The target is a putative gamma-glutamylcyclotransferase from Rhodospirillales.

Target sequence: MPTHPPRTAPMFFFGTLMDEDVLAAVLGHPAAAGRMEPARLVGWRRTNIAGRTYPMLIPHPTGTVEGVLVHGLDERDRRRLDHYEGPEYRVGCVQVRTGGGNEVMADSYLCPPGVPGGREEWRLETWRLRHKRAALTRIRALMAGWRD

Starting binder: SEEEEEEERELLILLRAAWRLYEEQQRLYRGLRRIRDDGDPSDSSERELARAWAEFQRAFRAYLDAYEPYSAVQQRIERSQ

Modelled complex:
């Protein structure tokens, strides 16, 4: 069992929210750089979703997913993230390893089973090149309608 | 094939059941952890949290085990398309 984690669990992001511009647009403020760090999730794989531009995690015993652990997200931040992710995702609890070697319990947006996964690994750099500009426009419109 | 598609549907039912158990055990662990973090730790509360952690990990293992055959059938169906 991991050692005593913080009272407010950090969040592990593995998809579009790893992009700092996307995260800032969703939160309505930049995340403080000192509250973000690289992290790895073992036992899962990040995959494309047929017909979508964003990824999901699927169980995979030998898989490792590199992502970002973000600390200090308050209730307002969490409500905005829930709004962005939508009803397809459920907040779950995962154990991640940080660059310093610590194991940390984090929240993450998990997709219940039944969504067809692709065979290809989802890659942030590919998404940035192909989809980021349009996605930011949509995100800004989505969040402009949100009331805290 | 129709046989493979029927197999996929049957495996998905089992997988969703495993997911619900995993989600439930995770919720129980998170709840006990919050209570421990907000209150005064004791030997009995630490033992209860350790037990909940073990059940949460067992449920995740079962979810992994249920996912493997489901994923294999999906791959077979995709190869035939």
């Amino acid at each position: 069992m991991p050692t005593h984690p913080p009272r407010t669990a950090p969040m592990f992001f593995f998809g579009t929210l790893m992009d700092e511009d996307v995260l800032a647009a969703v939160l309505g403020h930049p995340a403080a750089a000192g509250r973000m760090e690289p992290a790895r999730l073992v036992g899962w794989r990040r995959t494309n979703i047929a017909g979508r531009t964003y990824p999901m995690l699927i169980p995979h015993p030998t898989g490792t997913v590199e992502g970002v652990l973000v600390h200090g997200l308050d209730e307002r931040d969490r409500r905005r993230l829930d709004h962005y992710e939508g009803p397809e995702y459920r907040v779950g609890c995962v154990q991640v390893r940080t660059g310093g070697g610590n194991e940390v319990m984090a929240d993450s947006y998990l997709c219940p089973p039944g969504v067809p996964g692709g065979r290809e690994e989802w890659r942030l750099e590919t998404w940035r090149l192909r989809h980021k500009r349009a996605a930011l426009t949509r995100i800004r419109a989505l969040m402009a309608g949100w009331r805290d | 094939s129709e046989e493979e598609e029927e197999e996929e549907r049957e495996l998905l039912i089992l997988l969703r059941a495993a997911w619900r158990l995993y989600e439930e055990q995770q919720r129980l662990y998170r709840g006990l952890r919050r209570i421990r973090d907000d209150g005064d730790p004791s030997d009995s509360s630490e033992r209860e949290l350790a037990r909940a952690w073990a059940e949460f990990q067992r449920a995740f293992r079962a979810y992994l085990d249920a996912y493997e055959p489901y994923s294999a059938v999906q791959q077979r169906i995709e190869r035939s398309q």

None of these binders has been made or tested; all structures and binding effects are computed predictions.

## Mutant 1: E23→K/F60→L

The template, meaning the best design so far, is initially the starting binder. Its E23 forms a salt bridge with target R90, and its F60 rests against target W44. Would you expect E23→K/F60→L to loosen the binder's predicted hold?

Yes, it loosens greatly, and the template stays. The mutant has no reliable modelled pose. Lysine probably repels R90, and leucine may cover W44 less well, but the two effects cannot be separated.

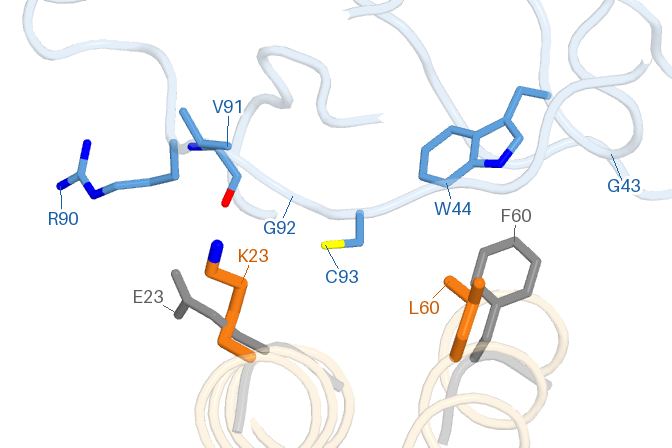
E23→K/F60→L near target R90 and W44, with old side chains gray, new ones orange and target residues blue. Dashes in these pictures mark polar contacts in a single prediction; the text goes by what most predictions agree on, which may be fewer bonds.

## Mutant 2: Y63→F

Binder Y63, in helix 2, lies against target P59. True or false: with Y63→F, the binder is predicted to bind less well than the template.

True, and the replacement is dropped. F63 touches P59 and P113, but the pose shifts and binder L64 loses target P61. Tyrosine's hydroxyl may help seat the ring, although no hydrogen bond to the target accounts for this.

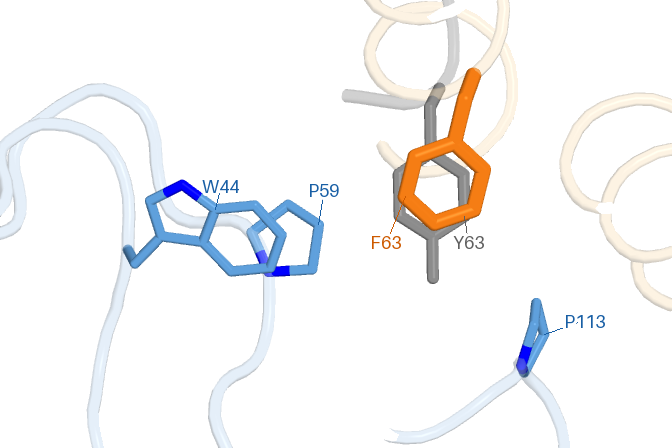
Y63→F beside target W44, P59 and P113.

## Mutant 3: Y63→H

How would Y63→H, changing the same ring on target P59, alter the binder's predicted engagement?

It weakens engagement sharply, so tyrosine stays. No dependable pose emerges. Histidine's smaller, more polar ring is probably a poorer cover for the proline than either tyrosine or phenylalanine.

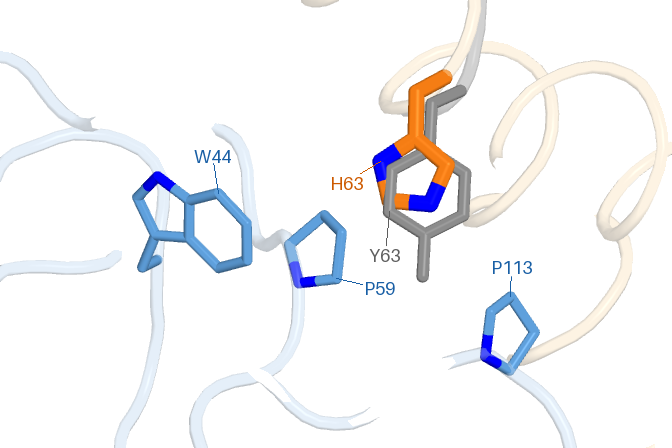
Y63→H beside target W44, P59 and P113.

## Mutant 4: Q26→R

Binder Q26, in helix 1, lies along target strand residues G92 and C93 and hydrogen-bonds to the C93 backbone. True or false: Q26→R strengthens predicted binding.

False; it gets much weaker, and the template is unchanged. The mutant cannot be placed with confidence. A long, charged arginine plausibly fits badly where the helix runs close to the strand.

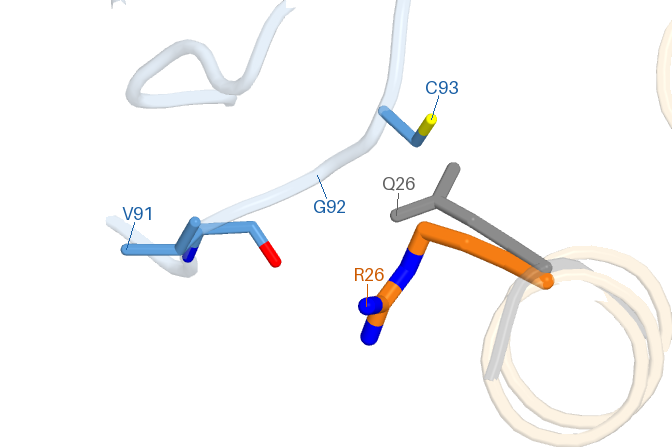
Q26→R overlaid on the template's pose, near target V91, G92 and C93.

## Mutant 5: Q26→T/L49→K

Besides Q26 at target G92 and C93, the template has L49 touching target M1. Would you rate Q26→T/L49→K positive, negative or null for predicted affinity?

Null, most likely, so the template stays. K49 makes no lasting contact, while T26 still touches G92 and C93 without the hydrogen bond. Binder Y22 now bonds to the C93 backbone, R33 pairs with target D107, and W19 reaches target R90, which may compensate.

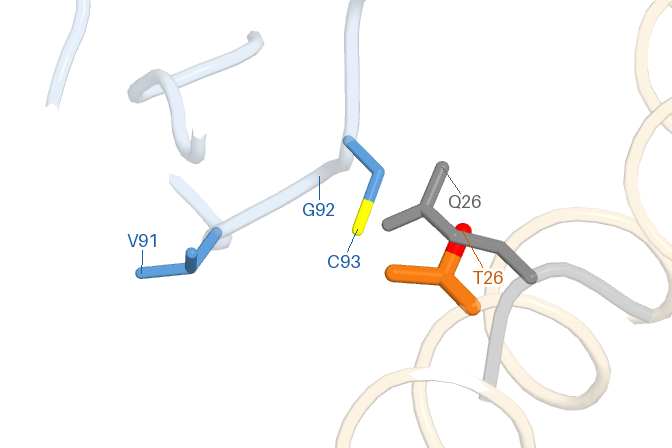
Q26→T beside target V91, G92 and C93.

## Mutant 6: Y63→D/Y67→R

Binder Y63 covers target P59, and Y67, a turn along, covers I58 and P59. Would you expect Y63→D/Y67→R to loosen the modelled hold?

Yes, severely, and both tyrosines stay. No credible pose is found. Charged groups probably suit this nonpolar patch poorly, though neither replacement is isolated.

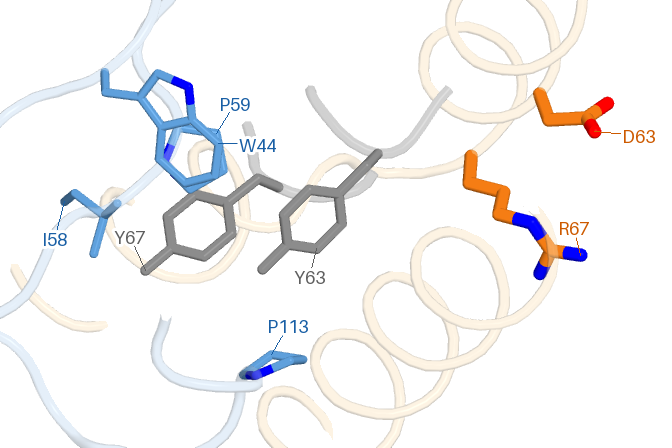
Y63→D/Y67→R overlaid on the template's pose, near target W44, I58, P59 and P113.

## Mutant 7: L64→H

Binder L64, in helix 2, touches target P59, H60 and P61. True or false: with L64→H, the binder is no longer predicted to bind as well as the template.

False; it is predicted to bind better and becomes the template. H64 hydrogen-bonds to the backbone of target G43 and lies against W44 and P59, while binder W19 gains target R90. Reaching G43, which leucine does not touch, may explain the gain.

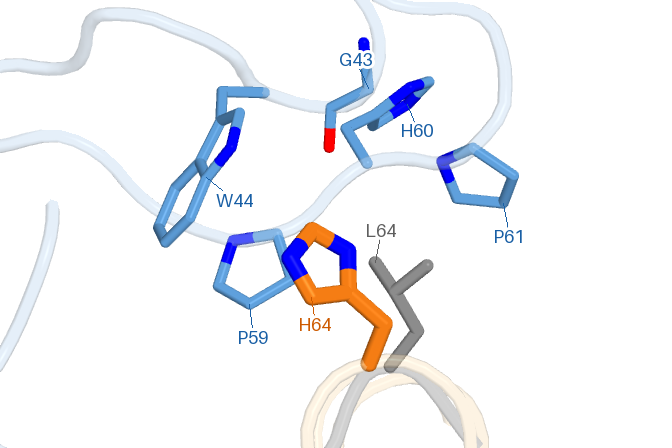
L64→H among target G43, W44, P59, H60 and P61.

## Mutant 8: Y22→W/Y29→F

In helix 1, binder Y22 touches target L110, and Y29 has no stable partner. How would Y22→W/Y29→F change predicted engagement?

It weakens engagement, and neither replacement is kept. W22 touches both W44 and L110, and F29 remains unengaged. Binder R16 gains target P113, but W19 loses R90. The bulkier ring may disturb its neighbour W19, though F29 could also contribute.

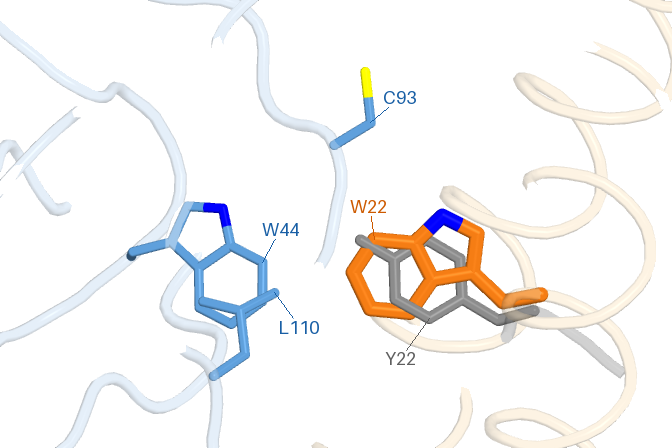
Y22→W near target W44, C93 and L110.

## Mutant 9: D38→Y/F56→L

Binder D38 only grazes target R7 in this template, and binder F56 sits against target C93. True or false: D38→Y/F56→L strengthens predicted binding.

True, it improves, and both replacements enter the template. Y38 just brushes target E75 and L56 just brushes C93, so their own contacts explain little. Elsewhere, binder Y22 gains W44, W53 gains Q95, and R30 trades C93 for a hydrogen bond to the V91 backbone, while H64 leaves G43 and W44. A smaller residue at 56 may let the helices settle differently, but neither replacement can be credited alone.

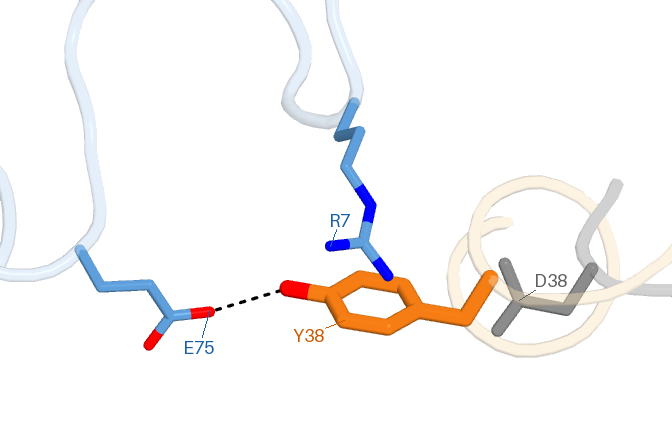
D38→Y with target R7 and E75.

## Mutant 10: L12→T/Y29→W

Binder L12 makes slight contact with target G114, and Y29 now rests on target C93. Is L12→T/Y29→W positive, negative or null for predicted affinity?

Strongly negative, most likely, and the template stands. T12 has no steady partner, W29 touches C93 and M105, and binder W19 loses target R90. Tryptophan may crowd the strand, or threonine may destabilize helix 1; the contacts do not settle it.

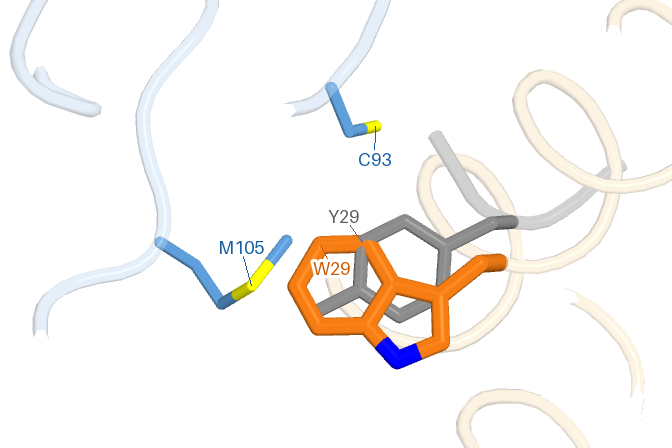
Y29→W beside target C93 and M105.

## Mutant 11: R30→W

Binder R30 touches target V91 and hydrogen-bonds to its backbone, but also lies near the like charge of target R78. Would you expect R30→W to loosen the predicted hold?

Yes, by a wide margin, so arginine stays. W30 touches target A9 and C93, and binder Y29 and R33 gain M105. However, W19 and E23 no longer lie against target R90, and Y22 loses L110. The rigid ring seems to disrupt the fit along helix 1, outweighing any relief from repulsion.

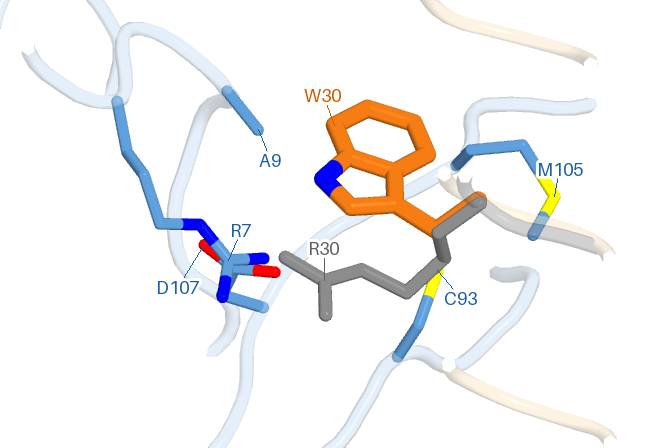
R30→W near target A9, C93, M105 and D107, with the old binder overlaid on the new pose.

## Mutant 12: H64→M

Binder H64 now touches target P59, H60 and P61 and hydrogen-bonds to the H60 backbone. True or false: with H64→M, predicted binding falls below the template's.

False; it rises, and M64 is carried forward. Methionine gives up the hydrogen bond but spans G43, P59, H60 and P61, and binder F60 gains P59. A flexible chain following the loop's contour seems to matter more than that bond.

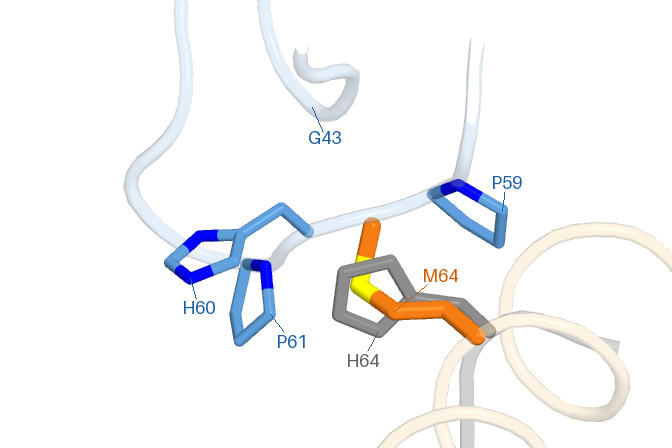
H64→M among target G43, P59, H60 and P61.

## Mutant 13: F60→Y/Y70→N

Binder F60 covers target W44 and P59, while Y70 skims target G114. How would F60→Y/Y70→N change modelled engagement?

It weakens engagement, and the template is retained. Y60 keeps both partners and hydrogen-bonds to the G43 backbone, while N70 has no lasting contact. Binder M64 loses target G43 and H60, and E78 no longer rests against R119. The new hydroxyl may displace methionine, though N70 could share the blame.

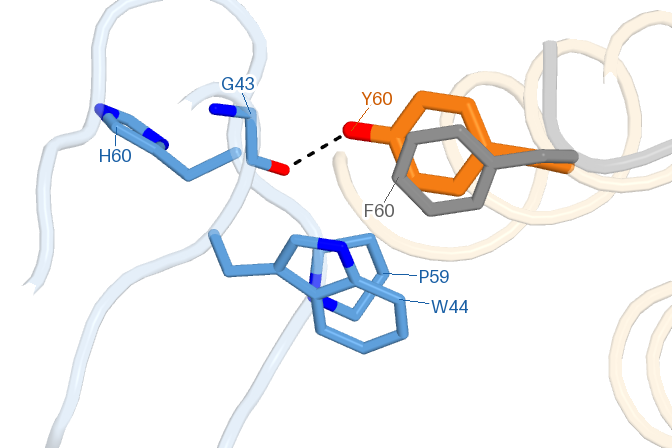
F60→Y beside target G43, W44, P59 and H60.

## Mutant 14: R30→W

In the current template, binder R30 lies along target V91 and G92 and forms a salt bridge with D107. True or false: in this setting, R30→W strengthens predicted binding.

False; it again gets far weaker, and R30 remains. W30 touches only target A9, and the pose moves. Binder W19 gains L110, but Y22 loses it, Y29 loses C93 and M64 loses G43. Arginine's slender, polar reach across the strand probably matters in both templates, with or without the salt bridge.

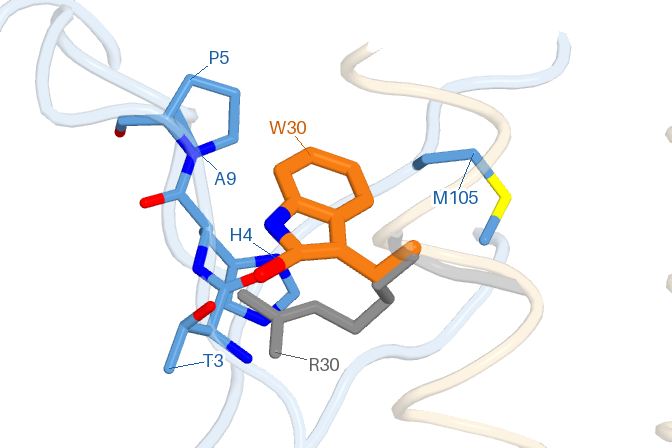
R30→W near target P5, A9 and M105, with the old binder overlaid on the new pose.

## Mutant 15: Y22→W/R36→M

Binder Y22 now touches target W44 and L110, and R36 only glances off target R7. Would you rate Y22→W/R36→M positive, negative or null for computed affinity?

Heavily negative, most likely, so neither is adopted. W22 keeps the same partners, and M36 has none. Binder L12 and R16 gain P113 and W19 gains L110, but E23, Y29 and R30 no longer lie against R90, C93 and V91, respectively. Tryptophan may tilt helix 1 off the strand, though it is never tried alone here.

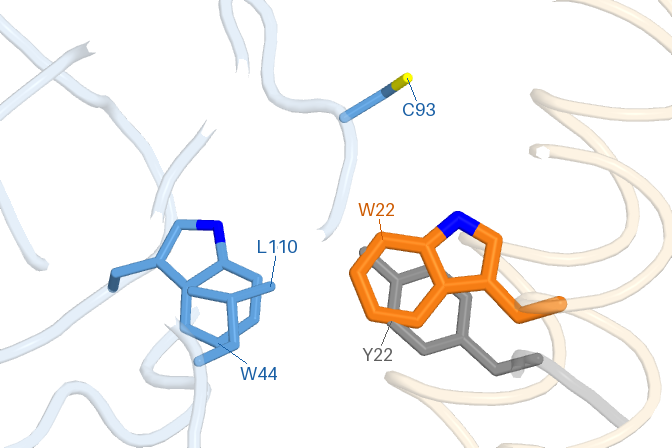
Y22→W near target W44, C93 and L110.

## Mutant 16: Q75→E

Binder Q75, late in helix 2, has no steady target contact in this template. Would you expect Q75→E to loosen the predicted hold?

No, the hold is about the same, and the template stays. The glutamate finds no partner either, so its charge probably faces solvent.

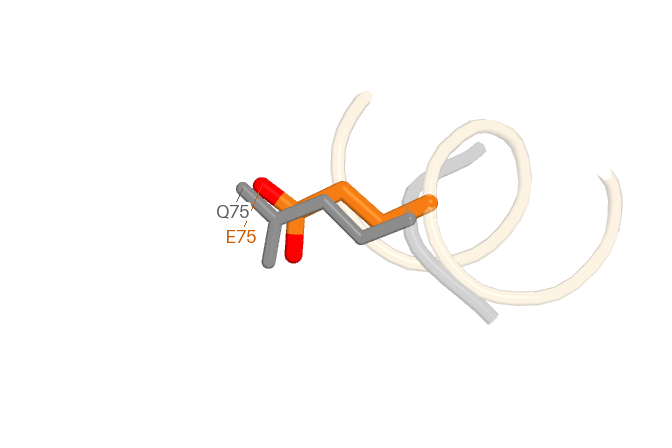
Q75→E, with no target residue close enough to be drawn.

## Mutant 17: M64→R/Q75→E

Binder M64 spans target G43, P59, H60 and P61, while Q75 is unengaged. True or false: with M64→R/Q75→E, the binder is predicted to bind less well than the template.

False; it is expected to bind about as well, and the template is kept. R64 retains P59, H60 and P61, and the binder's E75 touches target R119. Arginine's long stem can probably stand in for methionine, with its charged tip exposed.

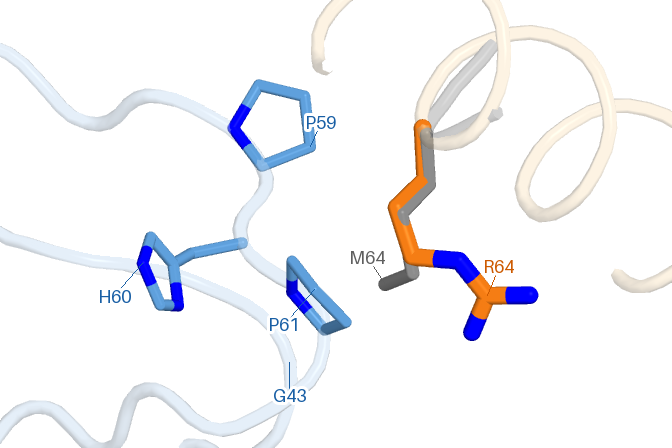
M64→R among target G43, P59, H60 and P61.

## Mutant 18: E78→D

Binder E78, near the end of helix 2, lies against target R119 and forms a salt bridge with it. How would E78→D change predicted engagement?

It leaves engagement essentially unchanged, and E78 stays. The shorter aspartate hardly reaches R119. This peripheral salt bridge apparently adds little, as is common for pairs exposed to water.

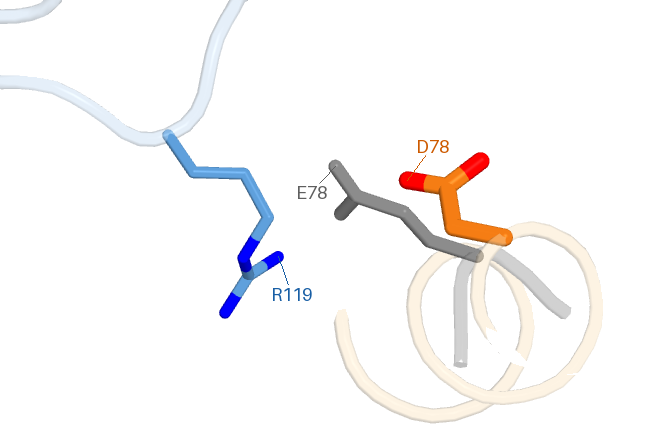
E78→D beside target R119.

## Mutant 19: L56→Y

Binder L56, in helix 2, makes only light contact with target C93. True or false: L56→Y strengthens predicted binding.

False; it gets much weaker, and leucine is kept. Y56 hydrogen-bonds to the C93 backbone and binder Y38 gains target R7, but W19 loses R90, Y22 loses L110 and R30 loses G92. The larger side chain probably wedges helix 1 out of position, costing more than the bond returns.

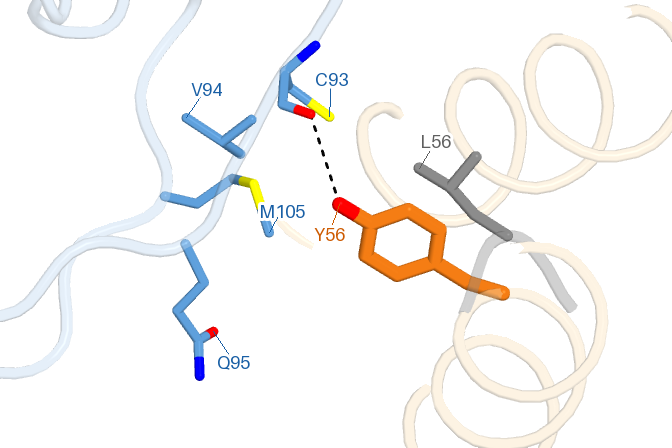
L56→Y near target C93, V94, Q95 and M105.

## What the predictions favor

The best design is mutant 12, which carries D38→Y/F56→L/L64→M. It is predicted to bind far better than the starting binder, with a confidently modelled interface.

Final binder: SEEEEEEERELLILLRAAWRLYEEQQRLYRGLRRIRDYGDPSDSSERELARAWAELQRAFRAYMDAYEPYSAVQQRIERSQ

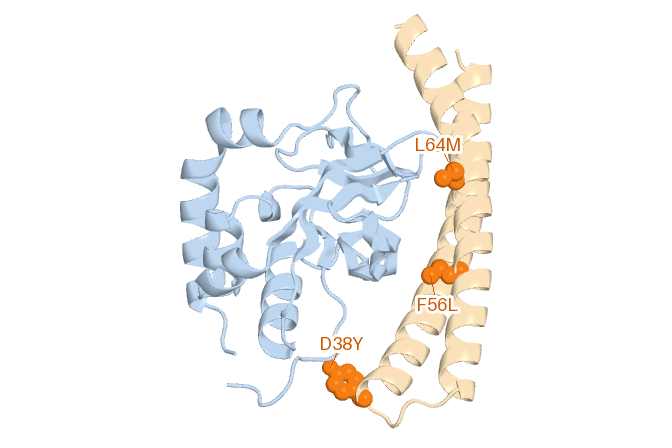
The final complex, with the target pale blue, the binder pale orange and side chains that differ from the start as orange spheres.

On helix 1, the predictions favor a close fit along the target's R90–C93 strand and the L110–P113 stretch. Binder W19 covers R90 and C111–P113, Y22 meets W44 and L110, and the acidic E23 pairs with R90. Position 26 suits a modest polar residue such as glutamine, with threonine apparently tolerated. Y29 rests on C93, and position 30 favors arginine, which joins R33 in pairing with target D107.

On helix 2, they favor aromatic cover for target W44, I58 and P59, supplied by binder F60, Y63 and Y67. Tyrosine is clearly preferred among the residues tried at 63. Position 64 does best with a long, flexible chain, methionine or probably arginine. W53 covers target C93–Q95 and M105. Leucine at 56 and tyrosine at 38, which hydrogen-bonds to target E75 in the final model, are supported only as a pair. Binder positions 75 and 78 tolerate the conservative replacements tried.

The predictions argue against arginine at binder position 26, tryptophan at 30 and tyrosine at 56. Less certainly, since these come in pairs, they disfavor tryptophan at 22 or 29, a positive charge at 23, leucine or tyrosine at 60, and charges at 63 and 67. A new contact or hydrogen bond is unlikely to pay if it disturbs the fit of its neighbours.